# Mutations in a minibinder against a Streptococcus equi response regulator

The binder covered a mixed surface on a LytR/AlgR family response regulator transcription factor from Streptococcus equi, where loops and a strand presented aromatic and aliphatic side chains beside a partly charged helix. The target sequence, possibly a single domain of the protein, was: MALCDDNKAFATAVEDLLYQYNQLVPVELDIYEDPCQLIQSLSNDYHIFLLDIEMDNMSGIALAEHIRKDNLSAIIIFLTSHKEYMENIFHVQTFDYLIKPLNEPYFFECLNRALRVLELDKNFLPFHLATPTIA

The starting design was a helical minibinder of 89 residues: SEWRRLIQVEYGVAMGAKYSAKGNKEGAAELLKEAAENLEAILGSVSEEQRKFLRELRAEYRELAEKSEDPEFAEQLNEIIEAIEEVLQ

The predicted pose of the binder on its target:
């Protein structure tokens, strides 16, 4: 999973939520402040992208367009402080959008749905999912 | 919001079409089922902007169903088109 957002406090909030989520299902997070750095790192083959829409050098929508040039299967989720972008995100096959600040139940529900969709791809490697054995 | 559901409808059909083209009929069917469920969950009136978007999706989905070489996908997509028409009433 990759997060692209230049707000460090928000990135820390996402890490904290993901740590809580990982108690059941391990998901690794890489954080990029600069969309150009994420574009250079797309060879890491991320399954889920969390993209801020409003960034100085490149919008999250433009970043999603770059991702979609070579990756039609990855899940793209937008993070936004503003609702006015809803019409602008359909052409990049957006999985979901979340309003900042993140609501924990909605974020976890979004991740659960994302992982369920990824499991439909027969090439998805289950090592990204660890289920604790309960006796 | 209804926009979140409409985004998920578009995602489900777009990805369902890709899975159908890859021969993953089970994945395609599941994604279209979720798209249909999101349409059924629209219980309130939609805005004029949302109706405009649904009309665009309907036109796109009609072409997709006509061009598909997967008859099960086409039939399921036609059911989604009917659900869109019901929302638009």
């Amino acid at each position: 999973m990759a997060l692209c957002d230049d707000n460090k406090a928000f990135a820390t909030a996402v890490e904290d939520l993901l740590y809580q989520y990982n108690q059941l299902v391990p998901v690794e997070l890489d954080i990029y402040e600069d969309p150009c750095q994420l574009i250079q790192s797309l060879s890491n083959d991320y399954h889920i992208f969390l993209l801020d829409i409003e960034m100085d050098n490149m919008s999250g929508i433009a970043l999603a367009e770059h991702i979609r040039k070579d990756n039609l299967s990855a899940i793209i989720i937008f993070l936004t402080s503003h609702k006015e972008y809803m019409e602008n995100i359909f052409h990049v096959q957006t999985f979901d959008y979340l309003i900042k600040p993140l609501n924990e139940p909605y974020f976890f529900e979004c991740l659960n749905r994302a992982l369920r969709v990824l499991e439909l791809d027969k090439n998805f490697l289950p090592f990204h999912l660890a289920t604790p054995t309960i006796a | 919001s209804e926009w979140r559901r409409l985004i998920q409808v578009e995602y489900g059909v777009a990805m369902g079409a890709k899975y159908s083209a890859k021969g993953n009929k089970e994945g395609a069917a599941e994604l279209l089922k979720e798209a249909a469920e999101n349409l059924e969950a629209i219980l309130g009136s939609v805005s004029e902007e949302q109706r405009k978007f649904l009309r665009e999706l309907r036109a796109e989905y009609r072409e997709l169903a006509e061009k598909s070489e997967d008859p099960e996908f086409a039939e399921q997509l036609n059911e989604i088109i009917e659900a869109i028409e019901e929302v638009l009433q």

Its first helix lay across this surface, with the second and third helices contributing at the edges. Every structure and binding effect described here was computed, and none was measured. Each candidate was built on and compared with the reference, the best design up to that point.

## Arg4→Tyr

Arg4, in the binder's first helix, formed a salt bridge with target Asp96, rested against Tyr97 and lay near the like-charged Arg113. With tyrosine there, the candidate was predicted to be a far looser binder than the reference and was dropped. It could not be placed reliably on the target. Losing the charge that complemented Asp96 was a plausible cause.

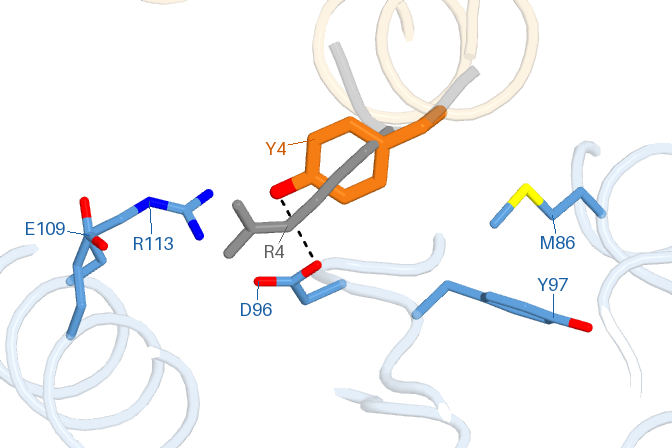
Arg4→Tyr near target Asp96, Tyr97 and Arg113, with the old side chain in gray, the new one in orange and target residues in blue. The close-ups each come from a single predicted structure, whose polar contacts are dashed; the description keeps to bonds found in a majority of the models.

## Ala14→Tyr

Ala14, midway along the binder's first helix, only grazed target Gln93. Predicted affinity was essentially unaltered by tyrosine, so the reference stayed. The ring lay against Gln93, and the residue hydrogen-bonded to the target's Leu72 backbone. Binder Tyr11 lost its own contact with Gln93, which may have offset the gain.

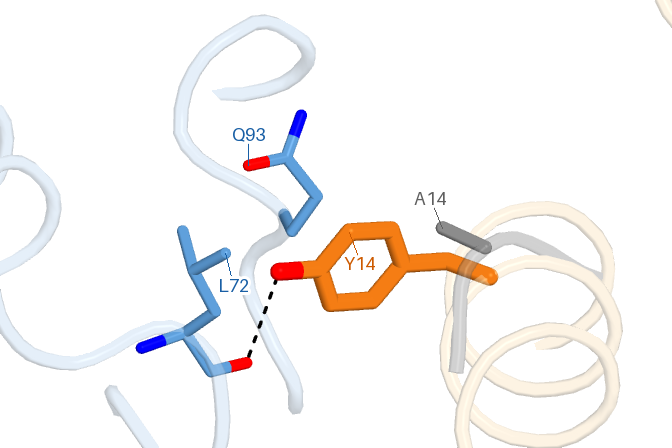
Ala14→Tyr beside target Leu72 and Gln93.

## Gln8→Arg

Gln8, also in the binder's first helix, brushed target Phe95, Asp96 and Arg113. Set against the reference, the arginine variant was about equal in modelled binding and was not kept. Arg8 formed a salt bridge with Asp96 but also lay against the positive Arg113, which gained a salt bridge to binder Glu34. Attraction and repulsion may have roughly cancelled.

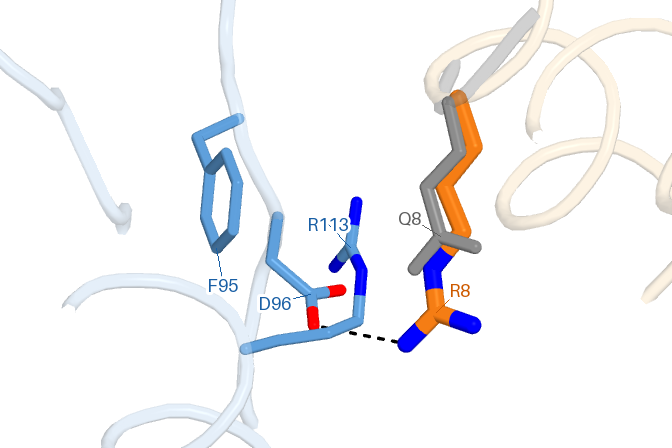
Gln8→Arg with target Phe95, Asp96 and Arg113.

## Lys22→Leu and Glu26→Met

Binder Lys22, late in the first helix, had no lasting target contact, and Glu26, in the second, only skimmed the target's Lys122. In simulations, the double mutant was predicted to bind far less favorably than the reference and was discarded. No dependable binding mode emerged. Both mutations traded charge for hydrophobic surface, but the sparse original contacts did not explain the loss, and neither could be blamed individually.

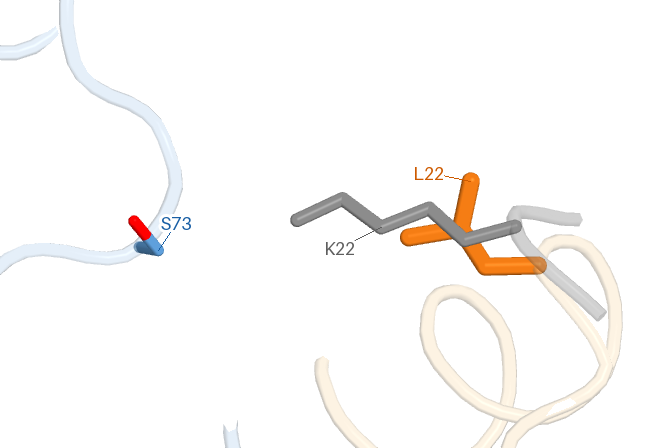
Lys22→Leu, one mutation of the pair, with target Ser73.

## Gly27→Asn

Gly27, in the binder's second helix, made marginal contact with target Leu120. In the asparagine variant, the predicted interaction was weakened, and the reference stood. The position of this candidate on the target was uncertain. Glycine may have left room for Leu120 that a polar side chain would crowd.

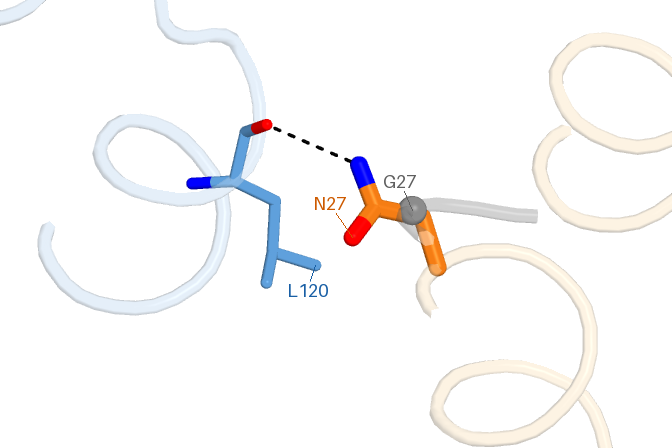
Gly27→Asn next to target Leu120.

## Glu30→Arg

Glu30, a helical turn further along the binder, leaned on target Leu120. Arginine loosened the modelled grip and was rejected. Arg30 still met Leu120, but binder Tyr19 lost target Asp121 and binder Leu31 lost target Val117. A positive charge may have been a poor match for this target helix, which carried Arg113 and Arg116.

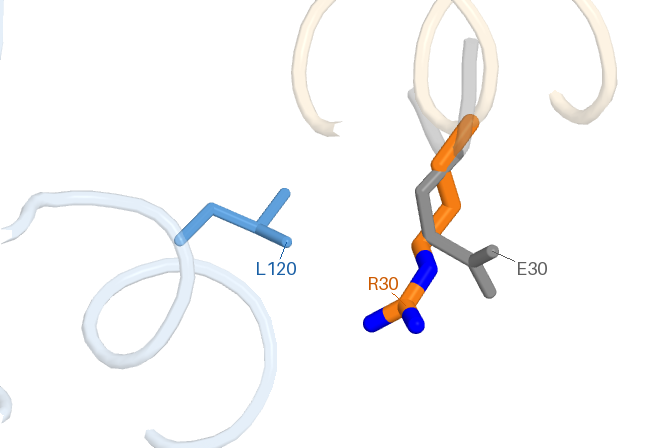
Glu30→Arg against target Leu120.

## Tyr19→Phe

Tyr19, toward the end of the binder's first helix, sat against target Leu120 and Asp121. With phenylalanine, the candidate was predicted to be a tighter binder and became the reference. The ring kept both contacts, and binder Lys22 gained a salt bridge to Asp121, although binder Tyr11 and Leu31 slipped from target Gln93 and Val117, respectively. Removing the hydroxyl probably suited the nonpolar Leu120 and may have eased Lys22's approach.

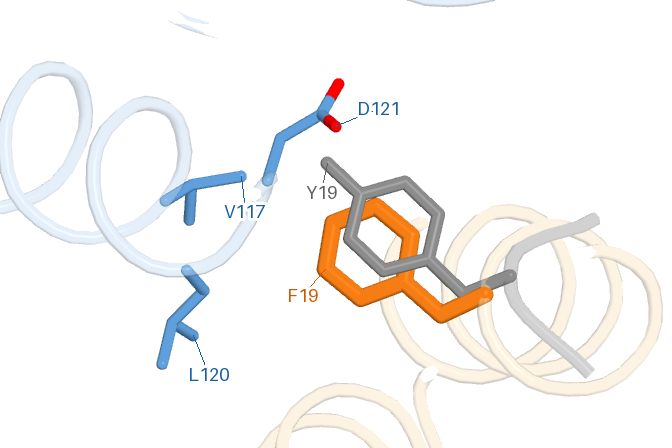
Tyr19→Phe among target Val117, Leu120 and Asp121.

## Met15→Tyr

Met15, in the binder's first helix, touched target Ser73. Predicted affinity was compromised by tyrosine, so methionine stayed. Tyr15 kept that contact and hydrogen-bonded to target Arg68 and the backbone of Leu72, Ser73 and Ala74. Those bonds may not have repaid the cost of stripping water from polar groups and accommodating a rigid ring.

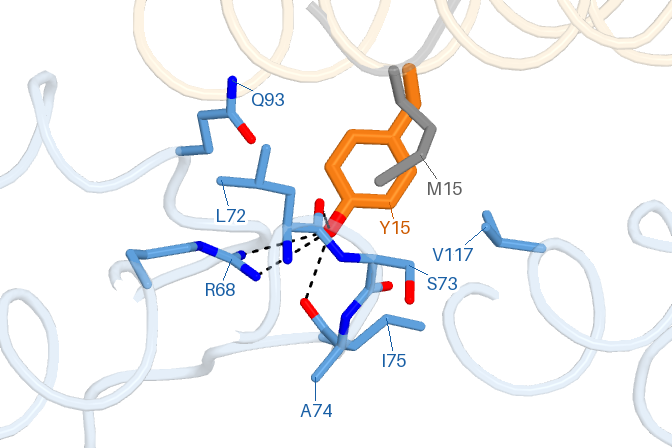
Met15→Tyr with target Arg68, Leu72, Ser73 and Ala74.

## Arg4→Trp

In the reference, binder Arg4 still paired with target Asp96 near Arg113. The tryptophan variant's computed binding was inferior, and it was set aside. Trp4 hydrogen-bonded to Asp96, while binder Ile7 reached target Met86 and binder Gln8 bonded to the target's Phe95 backbone. Both aromatic replacements at this position had fared poorly, suggesting that a neutral hydrogen bond donor could not stand in for the salt bridge.

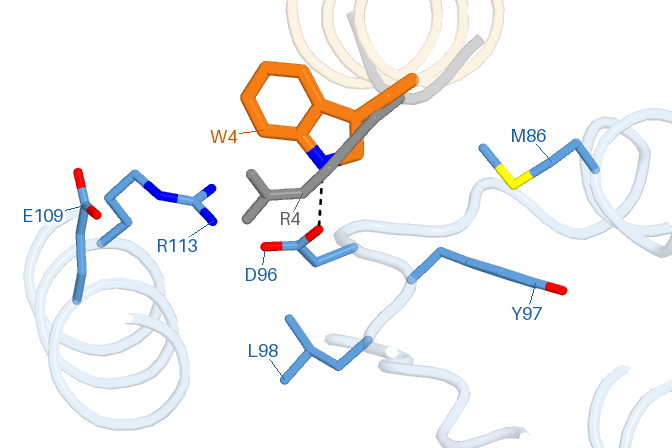
Arg4→Trp near target Met86, Asp96, Tyr97 and Arg113.

## Phe19→Met

Binder Phe19 lay against target Leu120 and Asp121. From the simulated complex, the methionine variant was expected to bind about as favorably as the reference, which kept its phenylalanine. Met19 made the same contacts. The position therefore seemed to call for a sizeable nonpolar side chain, aromatic or not, consistent with the earlier gain from removing the hydroxyl.

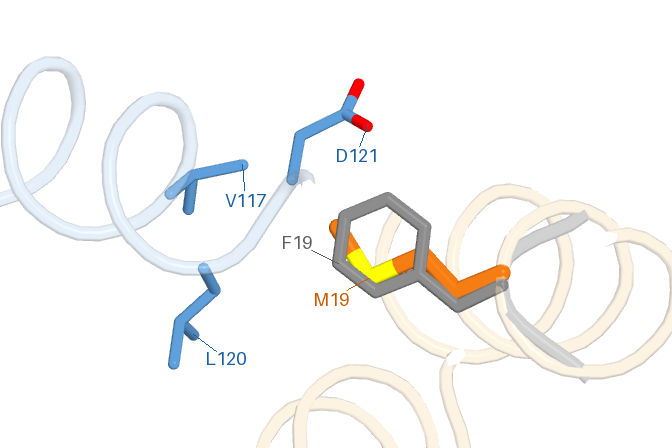
Phe19→Met among target Val117, Leu120 and Asp121.

## Trp3→His

Trp3, near the start of the binder's first helix, covered target Met86, Glu87 and Phe90. In the histidine variant, the predicted interaction was weakened, and tryptophan was retained. His3 held Met86 and Phe90 and reached target Tyr97, but lost Glu87. The smaller, more polar ring probably shielded this largely hydrophobic patch less well.

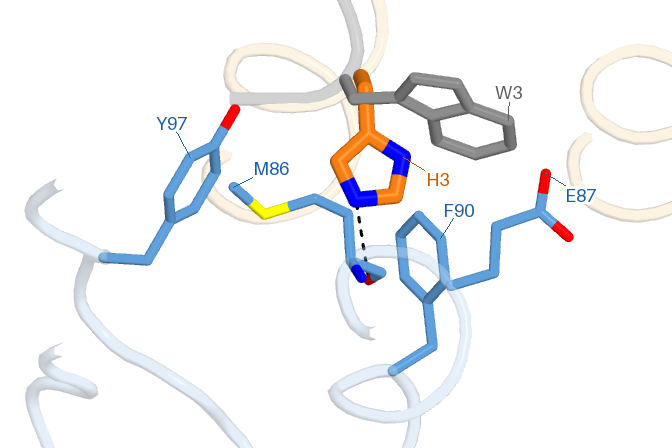
Trp3→His with target Met86, Glu87, Phe90 and Tyr97.

## Gln8→Lys and Ala14→Tyr

Binder Gln8 made only glancing contact with target Phe95, Asp96 and Arg113, while binder Ala14 rested on target Gln93. Together, the mutations tightened the modelled grip, and both entered the reference. Lys8 lay along Arg113 despite their like charges, and Tyr14 again met Gln93 and hydrogen-bonded to the target's Leu72 backbone. Binder Lys18 gave up its bond to that backbone, and binder Tyr11 left target Val117.

Ala14→Tyr alone had made little difference in an earlier reference, and Gln8→Lys was never tested alone, so the gain could not be assigned to either.

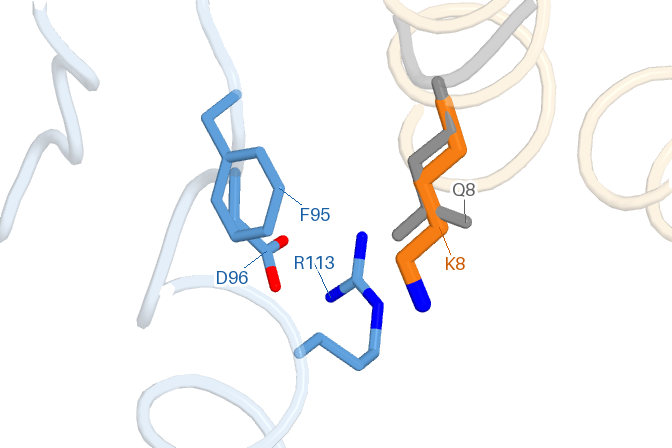
Gln8→Lys, one mutation of the pair, with target Phe95, Asp96 and Arg113.

## Tyr14→Asn and Asn24→Arg

Binder Tyr14 engaged target Gln93 and the Leu72 backbone, while Asn24, in the loop after the binder's first helix, hydrogen-bonded to the target's Leu120 backbone. The double mutant was predicted to be a looser binder and was dropped. Asn14 scarcely reached Gln93, and Arg24 switched to target Asp121, forming a salt bridge and a backbone hydrogen bond. Binder Met15 and Lys18 lost target Ser73 and Leu72, respectively. Reduced coverage of that loop may have outweighed new contacts elsewhere, but the two mutations were not separated.

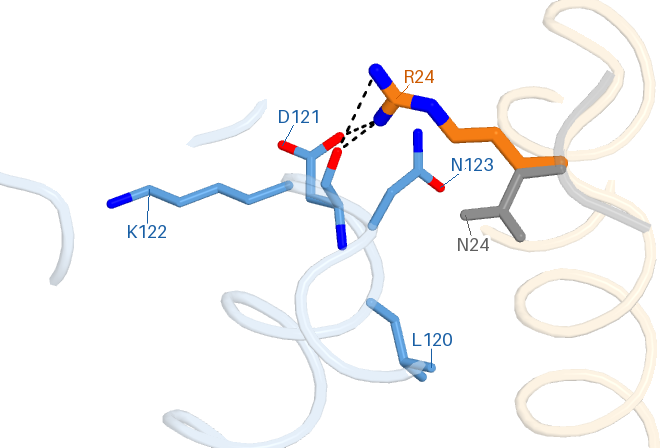
Asn24→Arg, one mutation of the pair, near target Leu120, Asp121 and Lys122.

## Ile7→Val and Lys18→Gln

In the binder's first helix, Ile7 nestled among target Met86, Ile89, Phe90 and Thr94, and Lys18 touched target Leu72. Predicted affinity was about unaltered by the pair, and neither mutation was kept. Val7 exchanged Met86 for target Tyr97, while Gln18 kept its contact and added a hydrogen bond to the Leu72 backbone. Both changes may have been tolerated, or their effects may have cancelled.

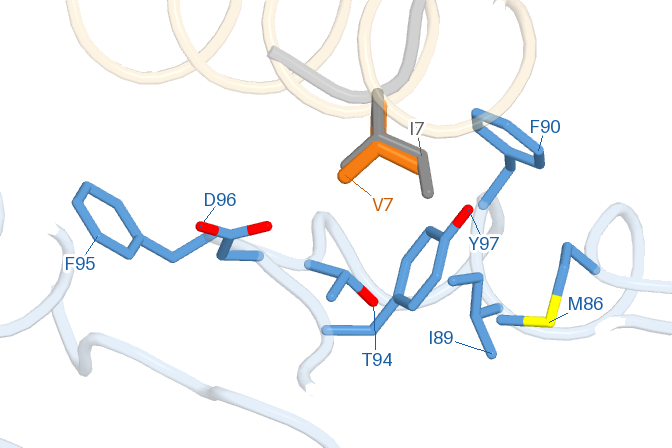
Ile7→Val, one mutation of the pair, among target Met86, Ile89, Phe90, Thr94 and Tyr97.

## Tyr11→Glu

Tyr11, at the center of the binder's contact face, lay against target Thr94 and Phe95. The glutamate variant's computed binding was far inferior to that of the reference, and it was discarded. It yielded no trustworthy arrangement of the complex. Burying a carboxylate beside Phe95, away from water, was probably costly.

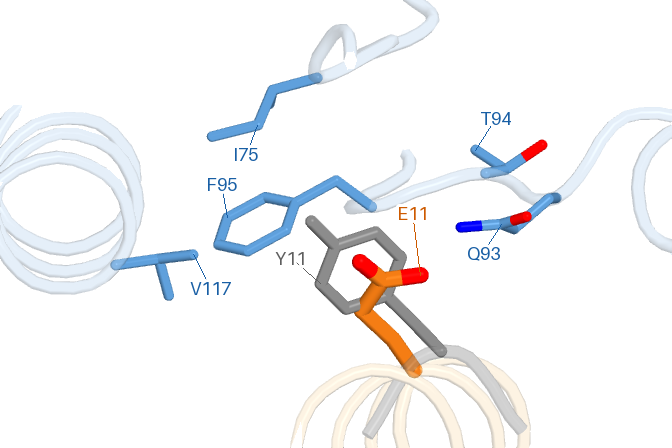
Tyr11→Glu with target Gln93, Thr94, Phe95 and Val117.

## Tyr11→Ser

The same binder tyrosine, still against target Thr94 and Phe95, was replaced with serine. In simulations, this candidate was predicted to bind more favorably and became the reference. Ser11 touched only Phe95, but binder Met15 moved from target Ser73 onto Phe95, while binder Trp3 and Ile7 gained target Glu87 and Tyr97, respectively. A small neutral residue may have let the helix settle better than tyrosine did, without glutamate's buried charge.

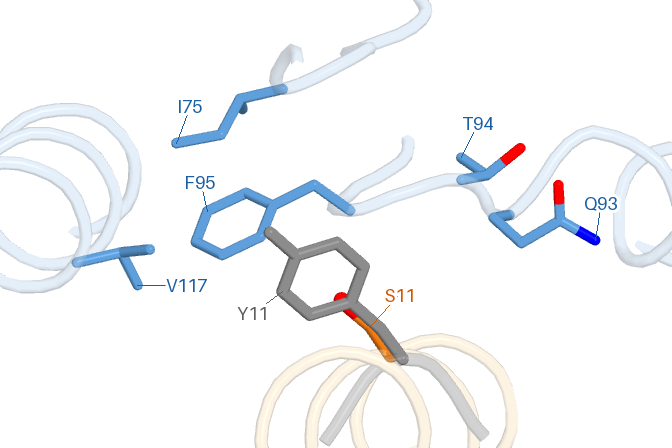
Tyr11→Ser with target Thr94, Phe95 and Val117.

## Glu34→Asn

Glu34, in the binder's second helix, formed a salt bridge with target Arg113. In the asparagine variant, the predicted interaction was largely preserved, and the reference was unchanged. Asn34 had no persistent target partner, while binder Met15 picked up target Ile75. The salt bridge apparently contributed little, perhaps because water competed for both charges.

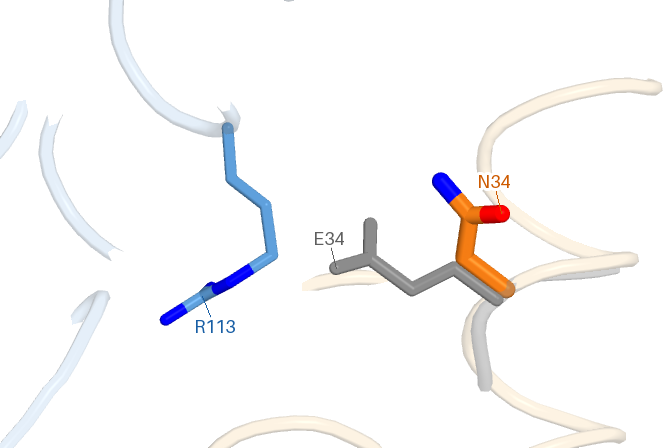
Glu34→Asn opposite target Arg113.

## Leu31→Ile

Leu31, in the binder's second helix, only just reached target Val117. Isoleucine greatly loosened the modelled grip and was rejected. Ile31 contacted target Leu120, and distant binder Arg4 lost a hydrogen bond to the target's Tyr97 backbone. These shifts hardly explained so large a loss, though branching close to the backbone might have disturbed the fit between the binder's helices.

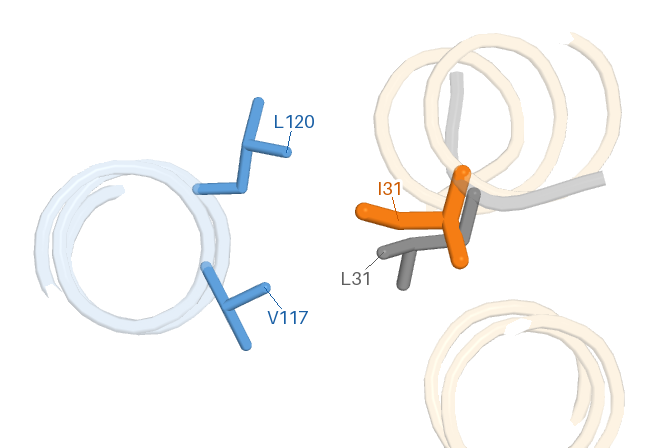
Leu31→Ile near target Val117 and Leu120.

## The final design

The best design overall was the Tyr11→Ser candidate, which also carried Tyr19→Phe, Gln8→Lys and Ala14→Tyr. It was predicted to bind far better than the starting design, and its interface was modelled with confidence. Its sequence was: SEWRRLIKVESGVYMGAKFSAKGNKEGAAELLKEAAENLEAILGSVSEEQRKFLRELRAEYRELAEKSEDPEFAEQLNEIIEAIEEVLQ

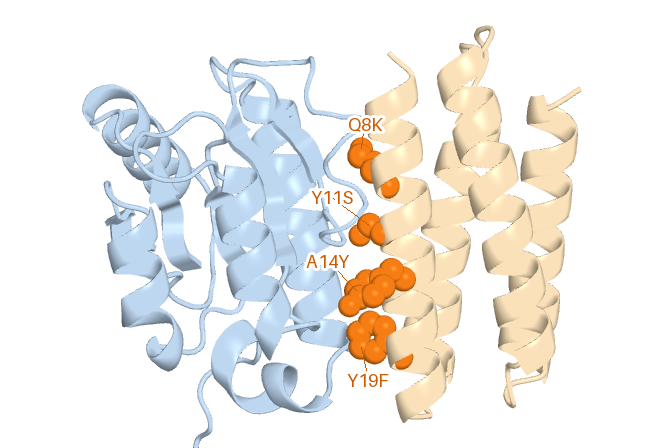
The final complex, with the target in pale blue, the binder in pale orange and side chains that differ from the start as orange spheres.

## What the predictions favored

The predictions favored hydrophobic cover for the target's Met86, Ile89 and Phe90 patch, supplied chiefly by a large ring at binder position 3 and an aliphatic residue at 7. Beside it, binder position 4 did best with arginine, which in the final model paired with target Asp96 and Glu109. Over target Phe95, the preferred arrangement was a small neutral residue at binder position 11 and a flexible methionine at 15. Binder Tyr14, which reached the target's Leu72 backbone and Gln93, and binder Lys8 were favored as a pair.

Around target Val117, Leu120 and Asp121, the models preferred phenylalanine or methionine at binder position 19, with glycine at 27 and leucine at 31. Binder Lys22, Asn24 and Glu30 supplied polar links to target Asp121, the Leu120 backbone and Arg116, respectively, whereas the salt bridge from binder Glu34 appeared dispensable.

On the binder, the predictions argued against aromatics at 4, histidine at 3, glutamate at 11, tyrosine at 15, asparagine at 27, arginine at 30 and isoleucine at 31. They also disfavored making 22 and 26 hydrophobic together, and combining asparagine at 14 with arginine at 24. Added hydrogen bonds or salt bridges did not reliably improve predicted binding, while two of the gains came from removing atoms from a tyrosine.